# Editing a helical minibinder against an anti-sigma factor antagonist

Target, a Streptosporangiales anti-sigma factor antagonist (possibly one domain): MPMTTDESTYELPGGGTPDWLTVRVEERDGHAVVRLDGELDLLTRPLLSAACDDLLSRGVRRIVIDATGLSFSDCAGLSALLGVRREAWRRGGSLVLTGVHGMPARLLAITGAAATLLPAETTGPAQAVGE

Starting binder, 63 residues: MKDLFEFFQEQLERFYKKLKKLQKHNPSFIKSDKDIPKLLKEQEKEQIKFFKKYYKDNPELFN

Structure prediction before any mutation:
């Protein structure tokens, strides 16, 4: 299994989602970065959910969703994000959202979901490496 | 809160416009005019979930 591909576009079997969301996945050492580009909504959220479910079913424990390219999300998209995070936690892993800005960031703030999805601030001891 | 309600209404309108555009240009996704109201109800159900959570966390706004 000597795959070193940095990322690949995830596609649902049989197609069936509109083209305004692209999901790209990069895996390393039990971690994954899932890059979102476009709009996450009721019609496109199956792409996110399937990509994350595939990662988790294969033993990936830490997922970072990179939302730098995410220009829009609605409540159905937010529900999908929360759902995949809950599933990651159920399996003993983690999922965080990074790079969120613009309207998706406003949605997180208005709904109170930022505390759940964004990296938590910790008050633990200073890290020897990251000080 | 007023911003949350307005935001949800704008999202429903935006989603409706997406569905109409999809029906026109990719009819394999939206095969009947009846499919659009069904999908709007599904989107609204998602919004209601977040509205109920907001009410639970901010009950004073709805006394």
């Amino acid at each position: 299994m000597p795959m070193t591909t940095d990322e690949s576009t995830y596609e649902l079997p049989g197609g069936g989602t509109p083209d305004w969301l692209t999901v790209r996945v990069e895996e390393r050492d039990g971690h994954a970065v899932v890059r979102l580009d476009g709009e996450l909504d009721l019609l496109t959220r199956p792409l996110l959910s399937a990509a994350c479910d595939d990662l988790l079913s294969r033993g990936v424990r830490r997922i970072v969703i990179d939302a730098t390219g995410l220009s829009f999300s609605d409540c159905a998209g937010l529900s999908a994000l929360l759902g995949v995070r809950r599933e990651a936690w159920r399996r003993g892993g983690s999922l965080v959202l990074t790079g969120v800005h613009g309207m998706p960031a406003r949605l997180l703030a208005i709904t109170g979901a930022a505390a759940t999805l964004l990296p938590a601030e910790t008050t633990g001891p200073a890290q020897a490496v990251g000080e | 809160m007023k911003d949350l309600f307005e935001f949800f209404q704008e999202q429903l309108e935006r989603f409706y416009k997406k569905l109409k555009k999809l029906q026109k240009h990719n009819p394999s996704f939206i095969k009947s005019d009846k499919d659009i109201p069904k999908l709007l109800k599904e989107q609204e159900k998602e919004q209601i979930k977040f509205f109920k959570k907001y009410y639970k966390d901010n009950p004073e706004l709805f006394n």

The target site combined an acidic loop region (Glu39, Asp41), hydrophobic residues nearby (Trp20, Leu42, Leu43), the stretch from Phe72 to Leu82, and a helix carrying Met103, Arg106, Leu107 and Ile110. Two binder helices lay across it. All structures and binding changes here were computed by a model, not measured. Each mutant was built on the best design so far, called the baseline.

## 1. Q11A

Binder Gln11 hydrogen-bonded to the target's Ser73 backbone and rested on Asp74. The Q11A mutant was predicted to bind more tightly and became the baseline.

Ala11 only grazed target Phe72 and Asp74. Binder Gln43 lost target Asp74, while binder Asp3 reached target Ile110 and binder Glu10 paired with target Arg106. A smaller side chain may have let the helix settle more favorably.

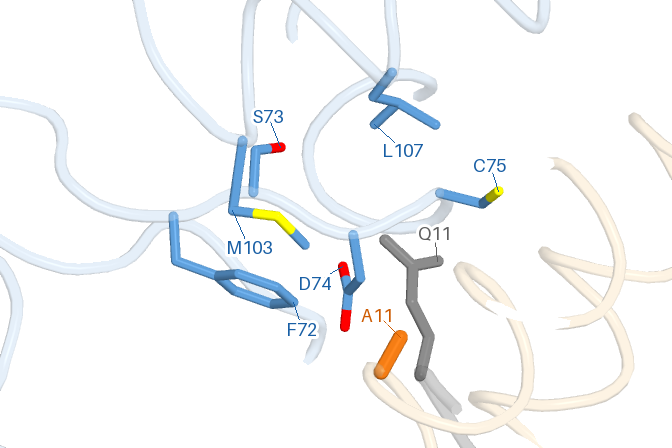
Q11A near target Phe72, Ser73 and Asp74, with the old side chain gray, the new one orange and target residues blue. These views use one predicted model apiece and draw its polar contacts as dashes; the text counts only contacts that most of the models share.

## 2. D3E/N26H/F50H

Binder Asp3 contacted target Arg106 and Ile110, Asn26 had no steady partner, and Phe50 covered target Cys75, Leu78, Ser79, Leu82 and Thr111. Put simply, these edits tightened predicted binding, and all were kept.

His50 stayed against target Cys75 and Leu78 and hydrogen-bonded to Ser79, although Glu3 made only faint contact. Binder Gln43 regained its bond to target Asp74, and binder Tyr54 reached target Thr111. A polar ring plausibly suited this partly polar patch, but its contribution was not isolated.

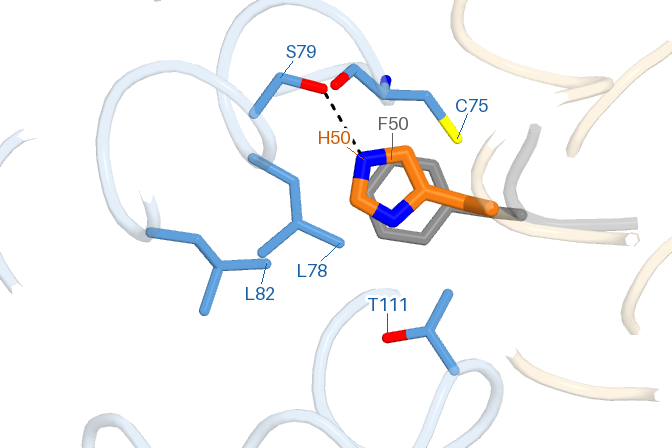
F50H beside target Cys75, Leu78 and Ser79.

## 3. Q43N

Binder Gln43 lay against target Asp74 and hydrogen-bonded to it. According to the model, Q43N likely diminished binding, so it was dropped.

Asn43 merely brushed target Leu42, Asp74 and Ala76. The same amide on a chain one carbon shorter apparently lacked the reach to bond.

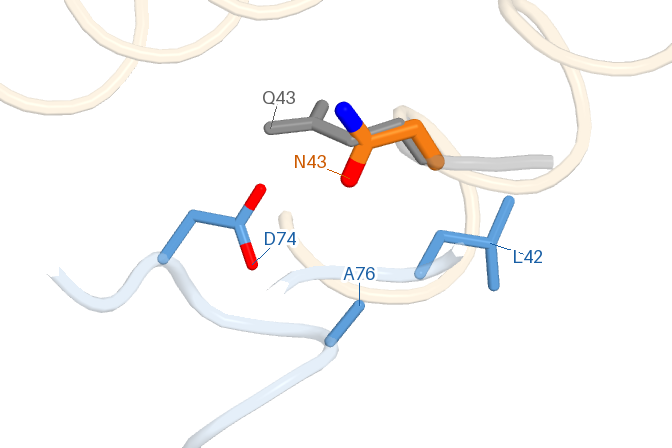
Q43N near target Leu42, Asp74 and Ala76.

## 4. L12H/F29Y

Binder Leu12 had no stable target contact, while Phe29, in the binder's loop, touched target Gly16, Thr17 and Pro18. Given these edits, the binder was expected to bind about as well, and the baseline stood.

Tyr29 met target Pro13 and bonded to its backbone. Contacts elsewhere were both gained and lost, perhaps cancelling out.

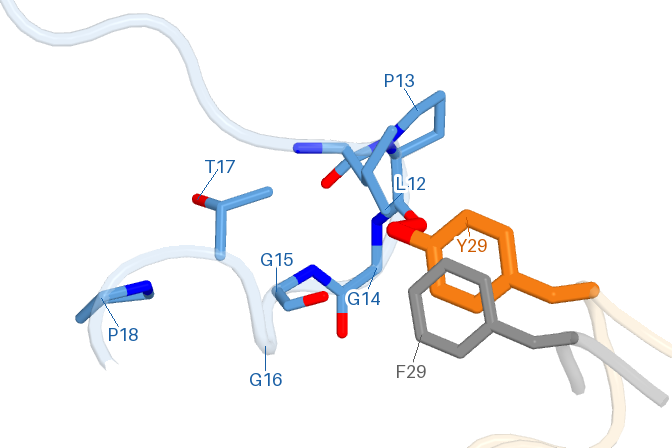
F29Y alongside target residues Leu12 to Pro18.

## 5. Q43E

Binder Gln43 offered target Asp74 a neutral hydrogen-bond donor. After Q43E, computed affinity was lower, and glutamine stayed.

Glu43 bonded to the backbone of target Cys75 and Ala76 but put a negative charge beside Asp74. Repulsion probably outweighed the new bonds.

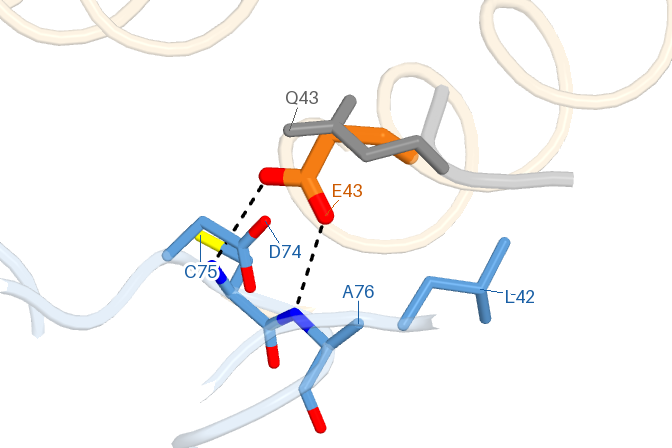
Q43E beside target Asp74, Cys75 and Ala76.

## 6. F15I/K18N/Y54N

Binder Phe15 covered target Asp41, Leu42 and Leu43. Lys18 formed salt bridges with target Glu39 and Asp41 and leaned on Trp20, while binder Tyr54 touched target Thr111. This mutant was predicted to bind far less tightly than the baseline and was discarded.

The binder shifted, leaving Ile15 with little contact and moving Asn54 toward target Cys75 and Leu78. Asn18 hydrogen-bonded to target Glu39 but could not form salt bridges. Lost charge pairing and hydrophobic packing may both have contributed.

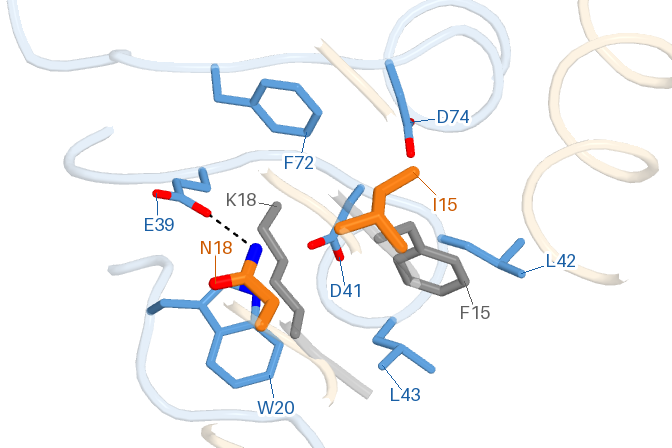
K18N and F15I with target Trp20, Glu39, Asp41, Leu42 and Leu43.

## 7. F7H/F15L/Y55K

Binder Phe7 sat on target Met103, Leu107 and Ile110, Phe15 covered target Asp41 to Leu43, and Tyr55 had no regular partner. In short, the edits made the modelled binder stick more tightly, giving a new baseline.

In a shifted pose, His7 bonded to the target's Ser73 backbone and touched Asp74, Met103 and Leu107. Leu15 kept target Leu42 and Leu43, Lys55 stayed free, and binder Tyr54 reached target Ile110. Adding a hydrogen bond while retaining much of the packing may explain the combined gain.

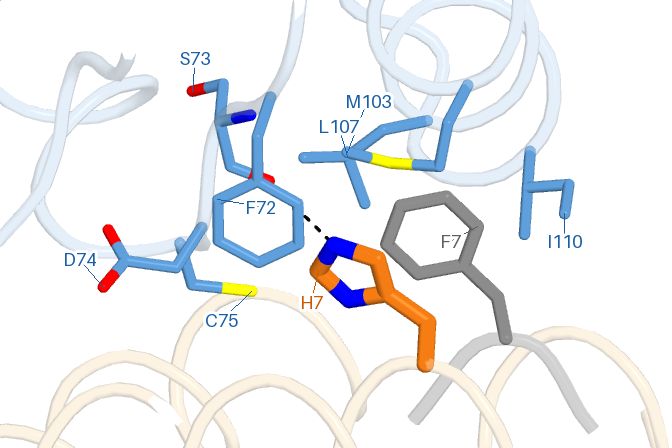
F7H among target Ser73, Asp74, Met103 and Leu107.

## 8. H7Y/Q43R/Y54F

Binder His7 and Gln43 bonded to target Ser73 and Asp74 respectively, and Tyr54 rested on target Ile110. The model indicated that these edits likely weakened binding greatly, and none was kept.

The binder adopted a different pose. Tyr7 and Phe54 made broad contacts, but Arg43 left target Asp74 and only skimmed Asp41. The bulkier residues at 7 and 43 may not have fitted the earlier arrangement.

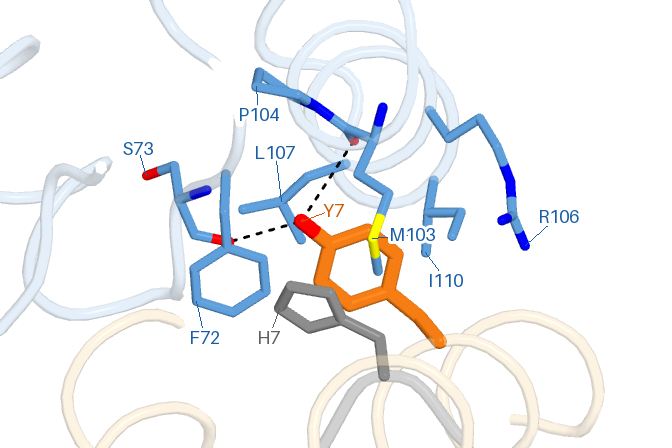
H7Y among target Phe72, Ser73, Met103 and Arg106.

## 9. L15P/L39F/D57L

Binder Leu15 touched target Leu42 and Leu43, Leu39 touched target Leu42, and Asp57 grazed target Thr111. With these edits, the binder was expected to bind far worse, so the baseline remained.

The model could not place the mutant reliably. Proline lacks the backbone hydrogen that a helix needs, so Pro15 may have disrupted the first helix, though it was not tested alone.

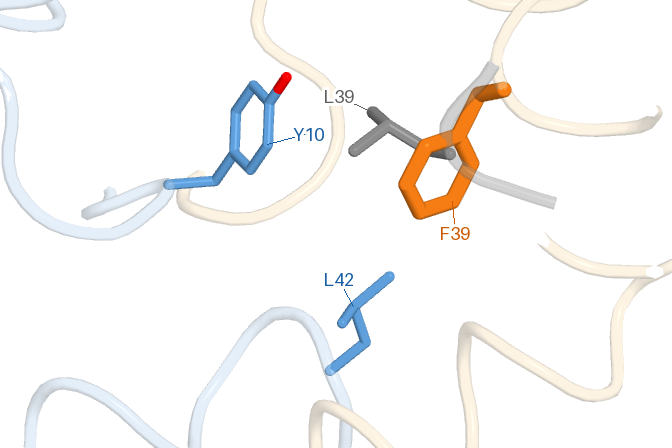
L39F laid onto the baseline pose, near target Tyr10 and Leu42.

## 10. L19W/F29Y

Binder Leu19 rested on target Leu43, and Phe29 now just brushed target Tyr10 and Glu11. After these edits, predicted affinity was much lower, and both were dropped.

Trp19 still touched target Leu43, but the pose shifted, binder Leu39 lost target Leu42, and Tyr29 found no steady partner. Because F29Y had been tolerated in mutant 4, tryptophan's bulk was the likelier cause.

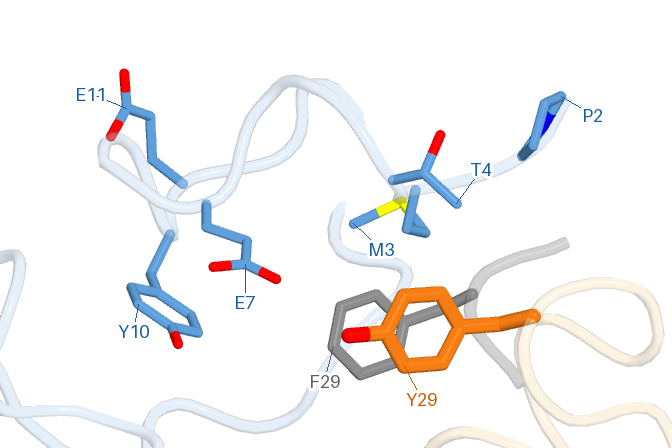
F29Y with target Glu7, Tyr10 and Glu11.

## 11. H26S/F29V/Q43Y

Binder His26 and Phe29 lightly touched the target's N-terminal region, while Gln43 bonded to target Asp74. The mutant was computed to bind far less tightly than the baseline and was set aside.

Neither new loop residue held a contact. Tyr43 still bonded to target Asp74, but binder Leu39 and Gln47 lost target Leu42 and Cys75 respectively. The large ring may have displaced its helical neighbors, although the loop edits could also have mattered.

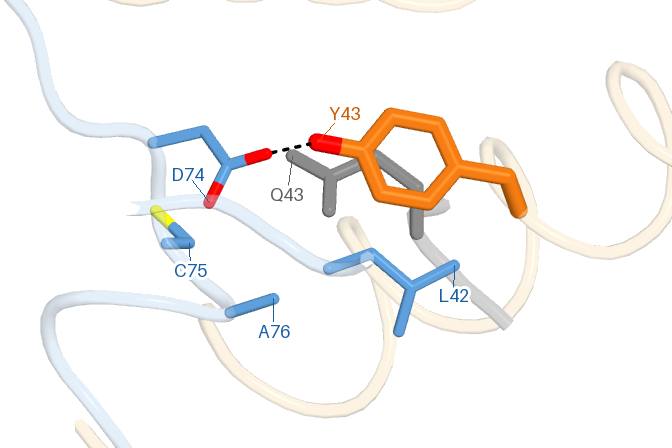
Q43Y beside target Leu42, Asp74 and Cys75.

## 12. E3M/K18Y/L39F

Binder Glu3 formed a salt bridge with target Arg106, Lys18 paired with target Glu39 and Asp41, and Leu39 touched target Leu42. Put simply, the edits made predicted binding far weaker and were not kept.

No dependable pose emerged. Removing charges from two separate salt-bridge sites plausibly left the binder poorly anchored.

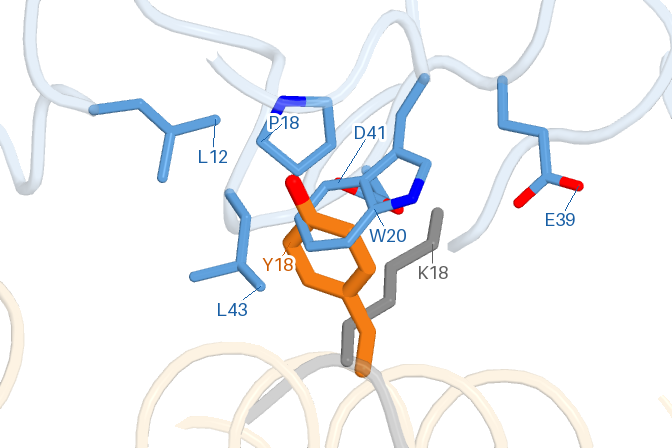
K18Y laid onto the baseline pose, near target Trp20, Glu39 and Asp41.

## 13. H26I/P37E

Binder His26 grazed target Thr17, and Pro37 had no lasting target contact. By the model's account, the pair likely enhanced binding, and this mutant became the baseline.

Neither new residue steadily touched the target, so contacts did not explain the gain. Replacing proline may have stabilized the second helix.

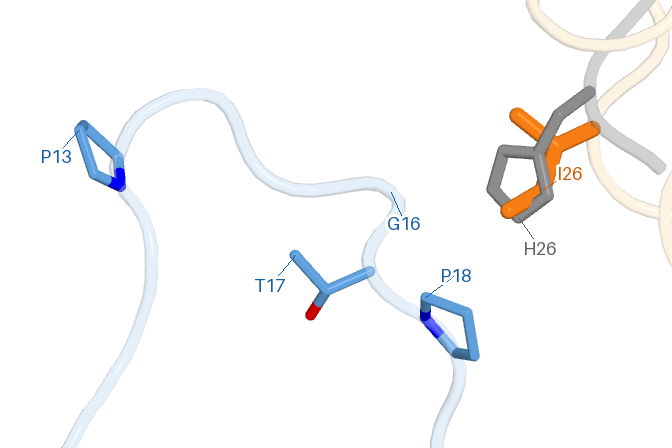
H26I with target Gly16, Thr17 and Pro18.

## 14. F29Y

Binder Phe29 had no consistent partner in this baseline. Given F29Y alone, the binder was expected to bind much as before, and phenylalanine stayed.

Tyr29 only skimmed target Gly16, Pro18 and Leu43, suggesting that its added hydroxyl had little to do at this peripheral position.

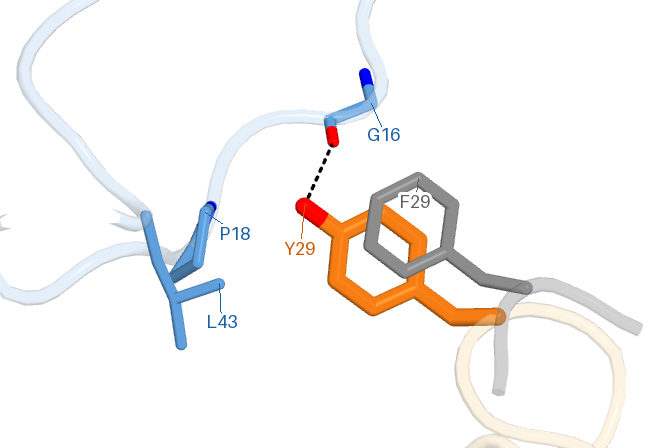
F29Y near target Gly16, Pro18 and Leu43.

## 15. H50S/Y54F/D57P

Binder His50 contacted target Cys75, Leu78 and Ser79, Tyr54 rested on target Ile110, and Asp57 brushed target Thr111. After these edits, modelled affinity was much lower, and the baseline stood.

Ser50 kept only target Cys75, Phe54 scarcely reached target Ile110, and Pro57 had no steady contact. Reduced packing, the lost bond to target Ser79 and a proline in the helix could each have contributed.

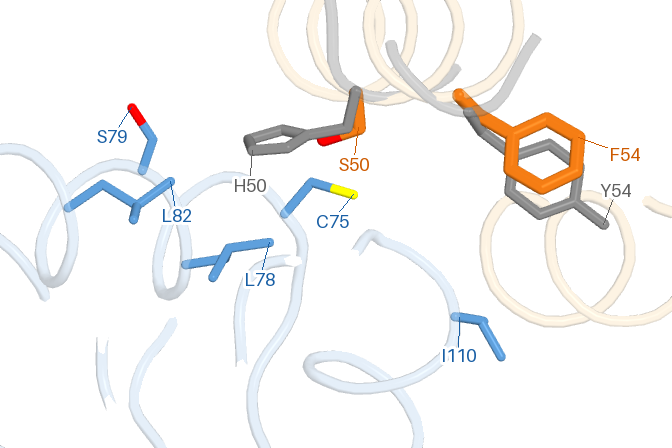
H50S and Y54F with target Cys75, Leu78, Ser79 and Ile110.

## 16. R14K/K18Y

Binder Arg14 paired with target Glu39 and lay on Phe72, while binder Lys18 bridged target Glu39 and Asp41. This mutant was predicted to bind far less tightly and was discarded.

Its pose was uncertain. Every mutant lacking Lys18 had fared much worse, suggesting that its charge mattered, though other edits always accompanied its loss.

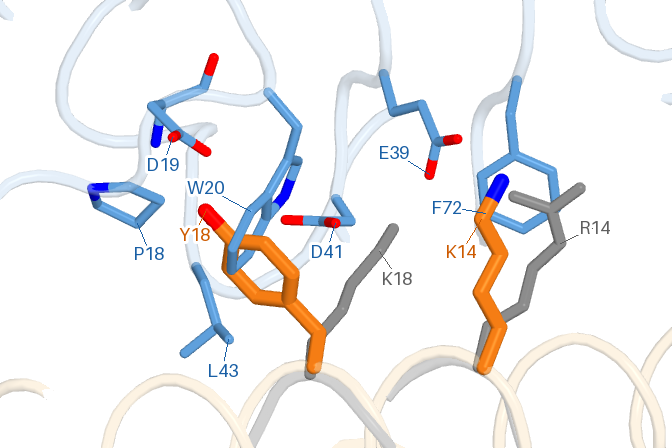
K18Y and R14K laid onto the baseline pose, near target Glu39, Asp41 and Phe72.

## The final design and what the target favors

Mutant 13 was the best overall. It carried D3E/F7H/Q11A/F15L/N26I/P37E/F50H/Y55K and had a confidently modelled interface, with predicted binding far better than at the start.

Final binder: MKELFEHFQEALERLYKKLKKLQKHIPSFIKSDKDIEKLLKEQEKEQIKHFKKYKKDNPELFN

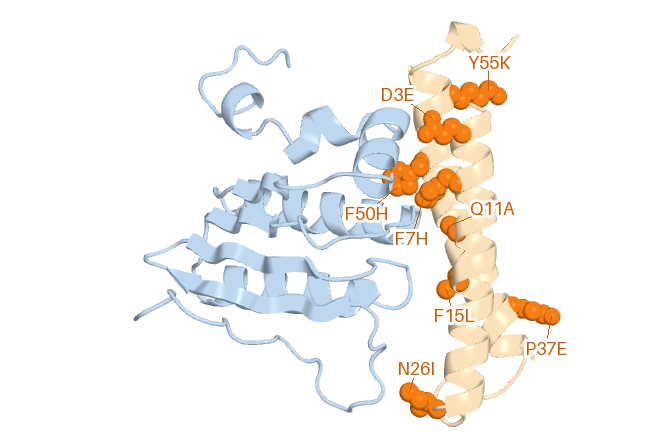
The final complex, with the target pale blue, the binder pale orange and side chains changed from the start as orange spheres.

On the binder's first helix, the predictions favored positive Arg14 and Lys18 facing the target's acidic loop, leucines at 15 and 19 against its hydrophobic patch, and a small residue at 11. On the second, they favored glutamine at 43, neutral and long enough to reach target Asp74. Histidines at 7 and 50 combined packing with hydrogen bonds, though both arrived alongside other edits. Binder glutamates complemented the target's arginines, with Glu3 at Arg106 and the unedited Glu42 and Glu46 at Arg45.

The predictions disfavored a shorter or acidic residue at 43. Combined edits also suggested avoiding bulky residues at 19 and 43, the loss of Lys18 or the ring at 50, and proline within either helix.